Q: Which residue stands out at this site on the target, a bacterial nucleotidyltransferase domain-containing protein? The binder is a nanobody, and both chains are numbered sequentially, not by an antibody scheme.

Target: MVTKQQIKQLTMKIVRDFNPVRVILFGSYGYGEPDENSDVDLLVVLPSVENRIRKSSEIHRSVFSGFPLDVIVYSEQSLNERLKKEDFFLREIIQKGQLLYETPDA

Starting binder: EVQLVESGGGLVQAGESLRLSCAASGSLSKYKLVGWYRQPPGKQREGVAAIMALDIEKYAESVKGRFAISKANAKNTVYLQMNSLRPEDTAVYYCKVLLGIIDYWGQGTQVTVSS

This is the structural model for those sequences.
Amino acid sequence: MVTKQQIKQLTMKIVRDFNPVRVILFGSYGYGEPDENSDVDLLVVLPSVENRIRKSSEIHRSVFSGFPLDVIVYSEQSLNERLKKEDFFLREIIQKGQLLYETPDA
Amino acid sequence: EVQLVESGGGLVQAGESLRLSCAASGSLSKYKLVGWYRQPPGKQREGVAAIMALDIEKYAESVKGRFAISKANAKNTVYLQMNSLRPEDTAVYYCKVLLGIIDYWGQGTQVTVSS
Repeated sequence: MVTKQQIKQLTMKIVRDFNPVRVILFGSYGYGEPDENSDVDLLVVLPSVENRIRKSSEIHRSVFSGFPLDVIVYSEQSLNERLKKEDFFLREIIQKGQLLYETPDA
Repeated sequence: EVQLVESGGGLVQAGESLRLSCAASGSLSKYKLVGWYRQPPGKQREGVAAIMALDIEKYAESVKGRFAISKANAKNTVYLQMNSLRPEDTAVYYCKVLLGIIDYWGQGTQVTVSS
């Protein structure tokens, strides 16, 4: 099982290296009941993103978490566009997720 | 509905300290974020300090090392200790909490730092 301290340390690495607008913990560690097979699920919101899939892979390689990790990436603009289209998956993350980081400029 | 009441503002000399308090009407544990923001004269509101999940703290670069955010869960109160105050810290200071997807703001308290 991944600990609170491990998730905190991971978050601070992402903040330091990628300067996100927000980092949100979702899934079983965020609002469910995690087990030994559960991923840590993060939504990382960046100021801008050219390719979300490539940026996610870059973050995965950079942090080398040592535990199962799933990172999804949105720019602030693309996240807002998806929420306006009533994307229930993203809406649940925003409503129920744990806010691990938000930049002071937001 | 959330009610936030800030206090502790006032007029001080540069180099002095102030401590702001924000009393919340409900339990702090319900909030995704508790924090302090400020609006300097003629400028947009900007973030100062916040406590997020897992007790992660964030500070604006201009206040790091001088300001400290804290909370007392038993008192439903958020604090901002402001040390080594400068004239550029002059602003209306607001407490904010995030409940679900909704931001709630206090009325603000004026901090004026004279040289």

A: Target Leu100, a strand residue around which the binder's CDR2 loop gathers Met52, Ala53, Leu54 and Ile56. Beside it lies a target helix bearing Lys4, Ile7 and Lys8. Every structure and binding effect here is computed, not measured. Each mutant is compared with the parent, the best design so far.

Q: Binder Leu54 rests against target Lys4, Ile7, Lys8 and Leu100, while Lys96 in CDR3 forms a salt bridge with target Glu102. Is my colleague right that L54E+K96R binds more poorly?

A: Yes, it is predicted to bind far more poorly, and no reliable pose emerges. A charge in leucine's nonpolar surroundings may be costly, but either edit could contribute.

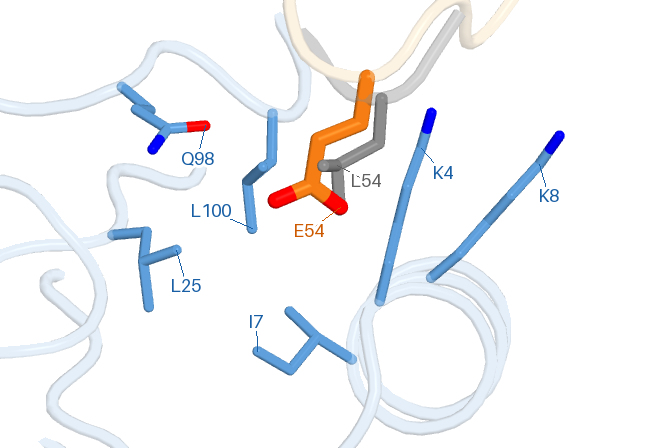
L54E overlaid on the parent's pose near target Ile7 and Leu100, with the old side chain gray, the new one orange and target residues blue. These views use one predicted model apiece and draw its polar contacts as dashes; the description keeps to bonds found in a majority of the models.

Q: Could L54V, at that same spot, cost the binder some grip?

A: Yes, the modelled grip loosens greatly, and the binder's placement becomes uncertain. Valine is hydrophobic but shorter and branched near the backbone, so reach and shape probably matter.

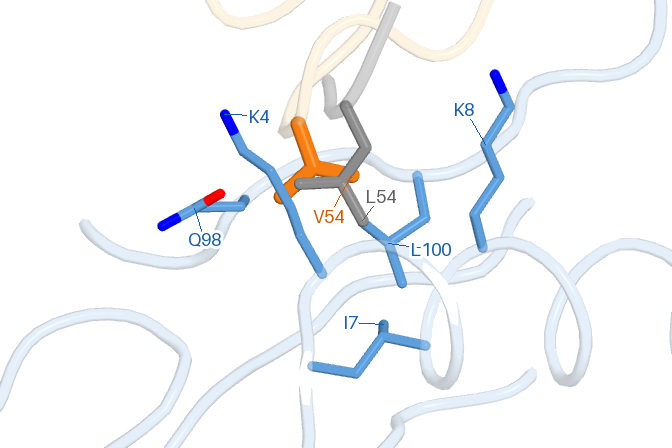
L54V beside target Lys4, Ile7, Lys8 and Leu100.

Q: Binder Ala53 touches target Gln98 and Leu100 and shares a backbone hydrogen bond with Leu99. If A53E were made, would it lose grip?

A: Yes, its grip is expected to loosen. There is no dependable pose, but a longer, charged side chain may fit badly where the backbones meet.

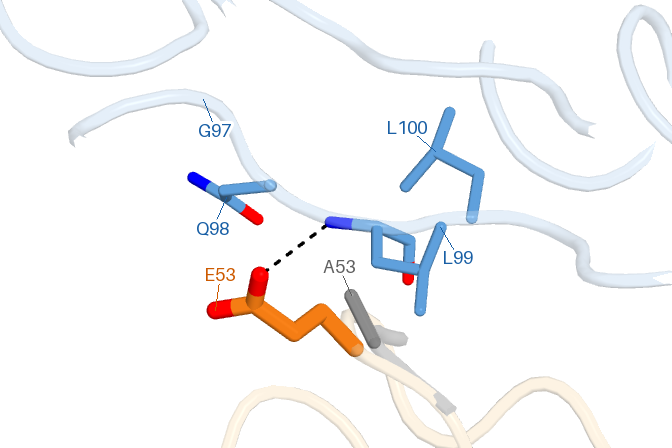
A53E beside target Gln98, Leu99 and Leu100.

Q: What is L54E alone likely to do, replacing the leucine that lies against the target helix?

A: Likely diminish binding, with no settled pose. Glutamate seems a poor partner for target Ile7 and Leu100, despite the nearby lysines. The predicted loss is smaller than with L54E+K96R, suggesting that K96R adds harm there.

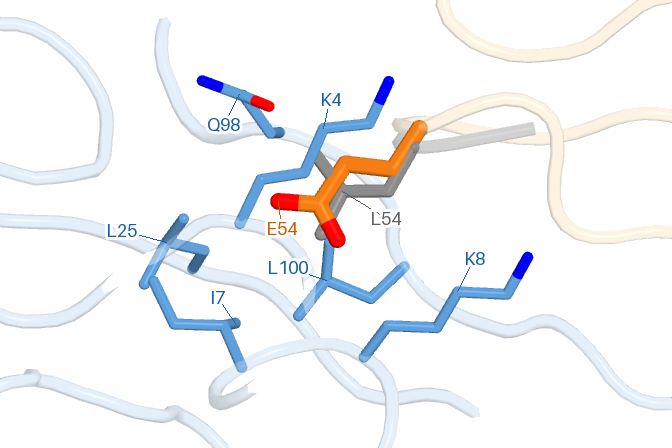
L54E overlaid on the parent's pose near target Lys4, Ile7 and Leu100.

Q: Does A53Y, replacing the alanine against the target strand, make a stronger binder?

A: No, it is predicted to be weaker, and its position is unclear. Since glutamate and tyrosine both lose, the close backbone pairing probably leaves room for only a small side chain.

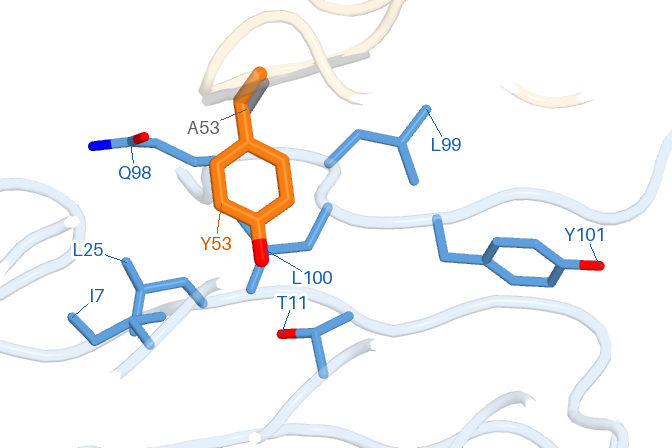
A53Y overlaid on the parent's pose near target Gln98, Leu99 and Leu100.

Q: K30Q+L54F changes a CDR1 lysine with no consistent target contact, plus the helix-facing leucine. My colleague expects poorer binding. Do you agree?

A: No, predicted binding is stronger, and this becomes the parent. Phe54 keeps target Lys4, Ile7 and Leu100, gives up Lys8 and reaches Leu25. The ring plausibly fills a hydrophobic recess more fully. Gln30 makes no lasting contact, though the edits are not tested apart.

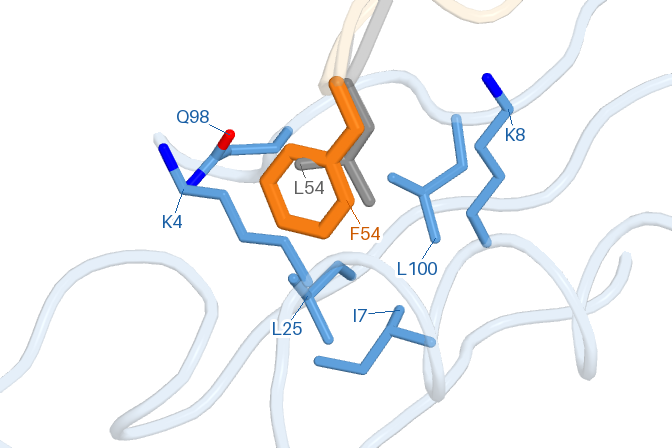
L54F among target Lys4, Ile7, Leu25 and Leu100.

Q: Could F54Y+K96W cost some grip, changing both that ring and the lysine paired with target Glu102?

A: Yes, the computed grip falls sharply, leaving no trustworthy pose. Tryptophan cannot form the salt bridge, and tyrosine brings a hydroxyl to the recess, but this pair cannot show which matters.

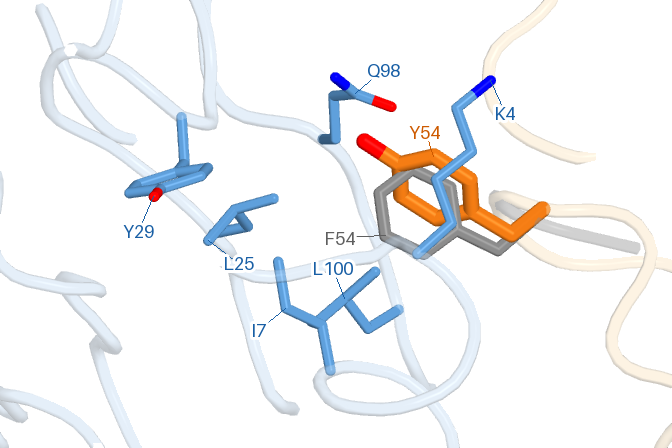
F54Y overlaid on the parent's pose near target Ile7, Leu25 and Tyr29.

Q: Binder Phe54 occupies the recess, while Leu98 in CDR3 only grazes target Leu99. Would F54D+L98F lose grip?

A: Yes, a great deal by prediction, and it cannot be placed with confidence. Trading a large ring for a short acid probably sacrifices hydrophobic packing. The share due to L98F is unknown.

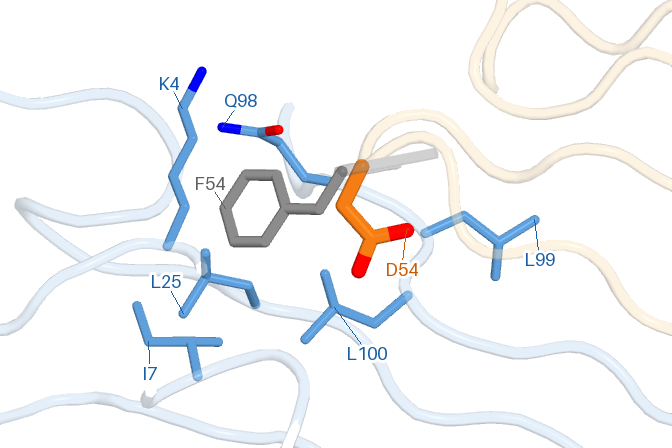
F54D overlaid on the parent's pose near target Ile7, Leu25 and Leu100.

Q: Lys32 in CDR1 hydrogen-bonds to the target backbone at Ile94, Gln95 and Gly97, and binder Met52 lies across target Leu100, Tyr101 and Glu102. What is K32N+M52V likely to do?

A: Likely diminish binding greatly, with no convincing pose predicted. Both replacements are shorter, so asparagine may miss the backbone at the helix end and valine may cover less of the strand.

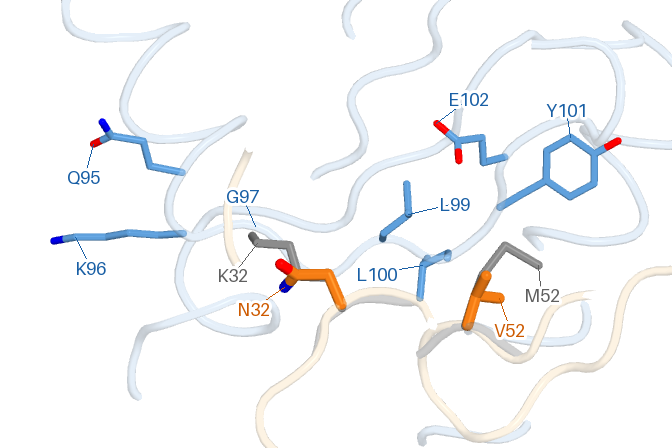
K32N+M52V overlaid on the parent's pose near target Gln95, Gly97, Leu100 and Tyr101.

Q: Is F54N+I101V a stronger binder? It replaces the ring in the recess and a CDR3 isoleucine that touches target Gln95.

A: No, it is modelled as far weaker, with its placement unresolved. Asparagine is neutral but small and polar, so lost hydrophobic bulk is a plausible cause, although I101V is not isolated.

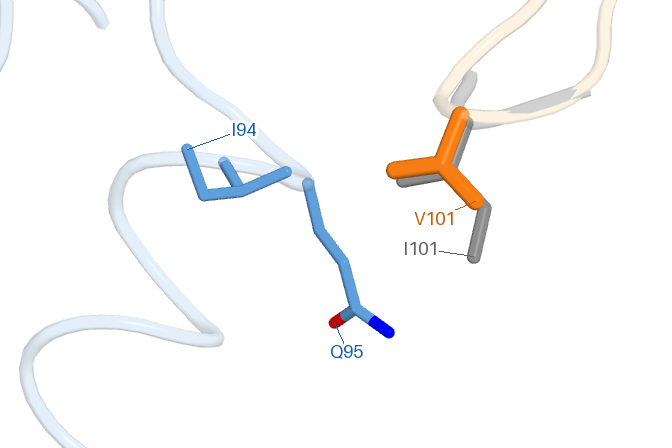
I101V overlaid on the parent's pose near target Ile94 and Gln95.

Q: M52Y+K58M changes the methionine on the target strand and a CDR2 lysine against target Tyr101 and Pro104. Does it bind more poorly, as my colleague thinks?

A: No, predicted binding is comparable, so the parent stays. Tyr52 adds target Leu99 and a hydrogen bond to the Glu102 backbone, while Met58 trades Pro104 for Val15. Binder Ala53 loses its contact with Leu100, so gains and losses may cancel.

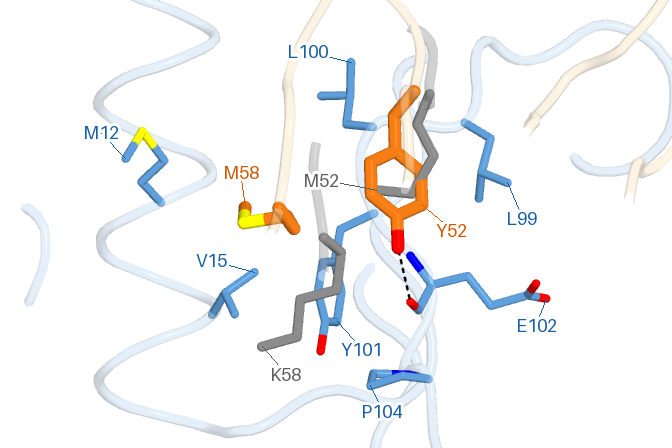
M52Y+K58M beside target Val15, Leu99, Tyr101 and Glu102.

Q: Could I101T cost some grip, given the isoleucine's contact with target Gln95?

A: No, the modelled grip stays about the same, and the parent is unchanged. Threonine only brushes target Ile94 and Gln95, which suggests the isoleucine's packing contributes little.

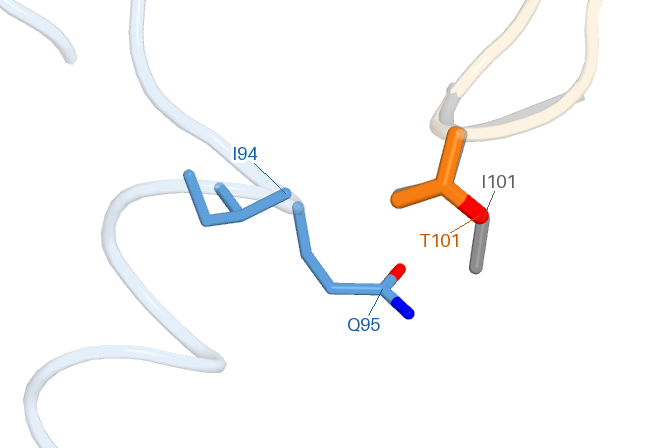
I101T beside target Ile94 and Gln95.

Q: Asp103 in CDR3 has no regular partner on the target. If I101T+D103Y were made, would it lose grip?

A: No, its predicted grip tightens, and both edits enter the parent. Tyr103 lies against target Glu102 and hydrogen-bonds to it, while Thr101 still makes only glancing contact. Since I101T alone changes little, D103Y probably supplies the gain, perhaps also by removing a negative charge near the glutamate.

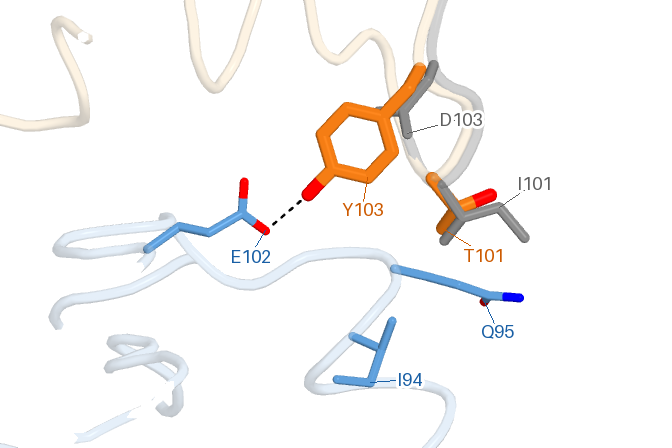
I101T+D103Y beside target Ile94, Gln95 and Glu102.

Q: Ile56 in CDR2 nestles among target Lys8, Thr11 and Leu100. What is I56Y likely to do?

A: Likely diminish binding, by a large predicted margin. Tyrosine leaves those partners for target Met12 and Tyr101. The ring seems too bulky for isoleucine's niche between helix and strand, and its new contacts apparently do not compensate.

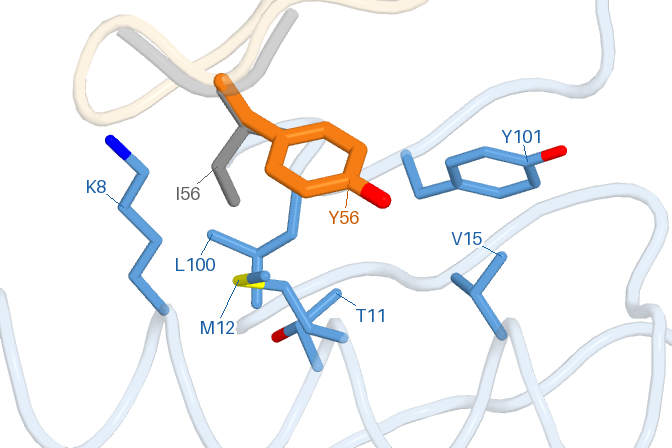
I56Y among target Lys8, Thr11, Met12, Leu100 and Tyr101.

Q: Is K58A, shortening the lysine against target Tyr101 and Pro104, a stronger binder than the parent?

A: Yes, it is predicted to be far stronger and becomes the parent. Alanine keeps both partners. Binder Ala60 now meets target Pro104 and binder Met52 reaches Leu99, although binder Tyr103 loses its packing against Glu102. A small side chain may let the surfaces settle closer, which the long methionine in M52Y+K58M might not allow.

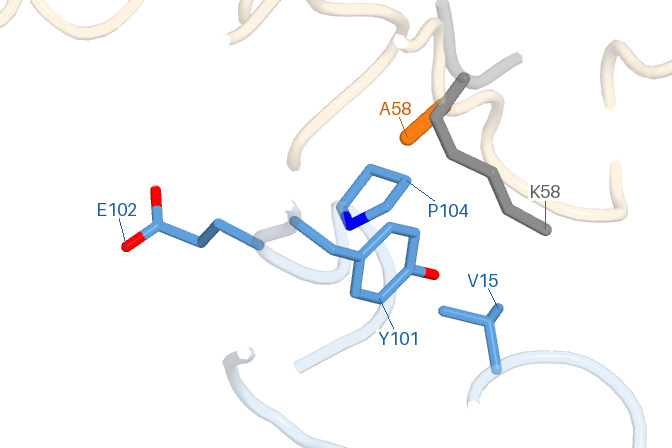
K58A beside target Tyr101 and Pro104.

Q: Leu33 in CDR1 contacts target Leu99 and Glu102, and Phe54 still fills the recess. Is my colleague right to expect poorer binding from L33F+F54G?

A: Yes, computed binding is much poorer, with no clear pose. Glycine would empty the recess and make the loop more flexible, and a ring at position 33 might also crowd the target strand.

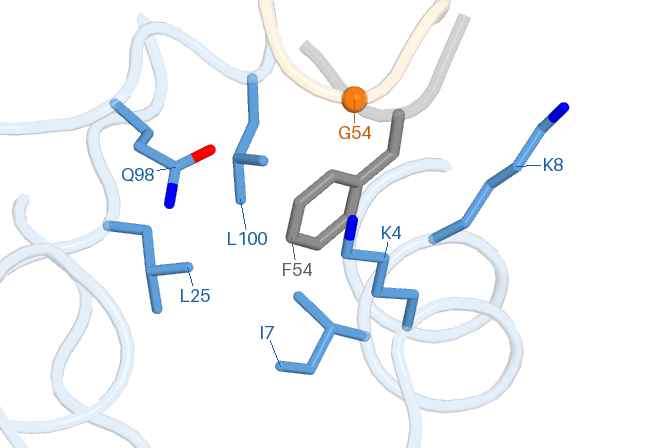
F54G overlaid on the parent's pose near target Ile7, Leu25 and Leu100.

Q: Could L33H+T101F cost some grip? It replaces that same leucine and the threonine, which in this parent touches target Gln95.

A: Yes, the predicted grip loosens greatly. His33 keeps target Leu99 but loses Glu102, and Phe101 finds no stable partner. The more polar histidine may cover the strand less well, but either edit could be responsible.

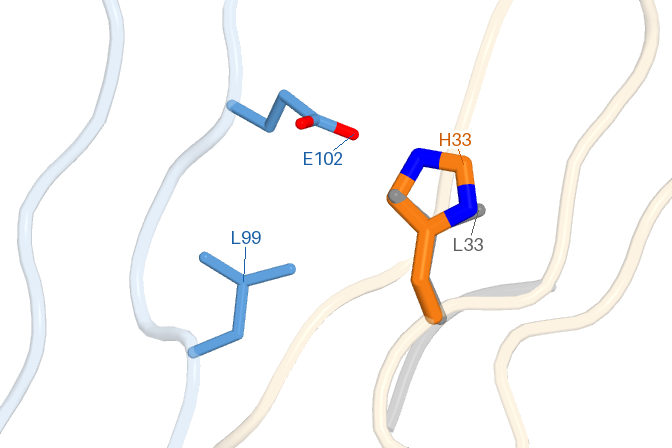
L33H beside target Leu99 and Glu102.

Q: Binder Phe54 contacts target Lys4, Ile7, Leu25 and Leu100, while Tyr59 in CDR2 skims Pro104 and Asp105. Would F54Y+Y59M lose grip?

A: No, the expected grip is about the same, so the parent stays. Tyr54 keeps the ring's contacts, and Met59 just brushes target Pro104. The recess seems to tolerate the hydroxyl, which points toward K96W as the trouble in F54Y+K96W, though the parents differ.

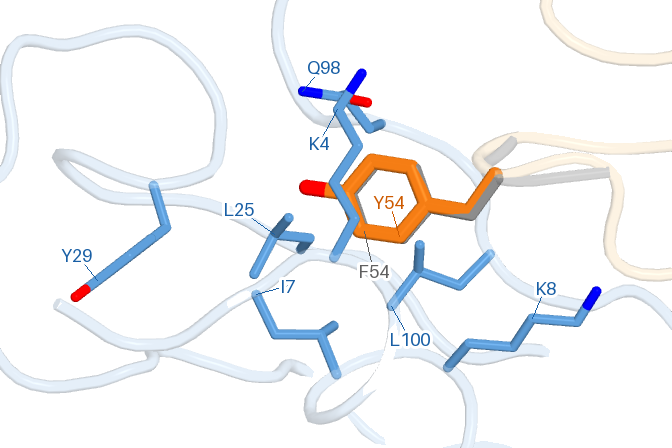
F54Y among target Lys4, Ile7, Leu25 and Leu100.

Q: Which design comes out best overall?

A: The one carrying K30Q+L54F+K58A+I101T+D103Y. It is predicted to bind far better than the start, with a confidently modelled interface.

Final binder: EVQLVESGGGLVQAGESLRLSCAASGSLSQYKLVGWYRQPPGKQREGVAAIMAFDIEAYAESVKGRFAISKANAKNTVYLQMNSLRPEDTAVYYCKVLLGTIYYWGQGTQVTVSS

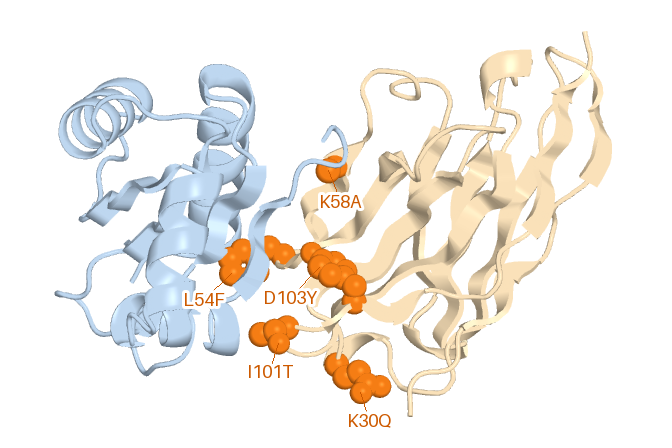
The final complex, with the target pale blue, the binder pale orange and side chains that differ from the start as orange spheres.

Q: What does this target want from a binder?

A: The predictions favor a CDR2 fitted closely around target Leu100. Binder position 54 suits a large side chain with a hydrophobic body, with phenylalanine or tyrosine reaching target Leu25. Around it they favor alanine at 53 for the backbone pairing, isoleucine at 56, a long side chain such as methionine at 52, and alanine at 58, where the neighboring framework meets target Pro104.

Elsewhere, the favored design keeps binder Lys32 bonded to the target backbone and surrounds target Glu102 with Leu33 for packing, Lys96 for a salt bridge and Tyr103 for a hydrogen bond. The case for keeping Lys32, Leu33 and Lys96 is less certain, since they change only in paired edits. Binder position 101 accepts isoleucine or threonine.

The predictions argue against small or strongly polar residues at 54, extra bulk at 53 or 56 and, more tentatively, replacing the lysine at 96.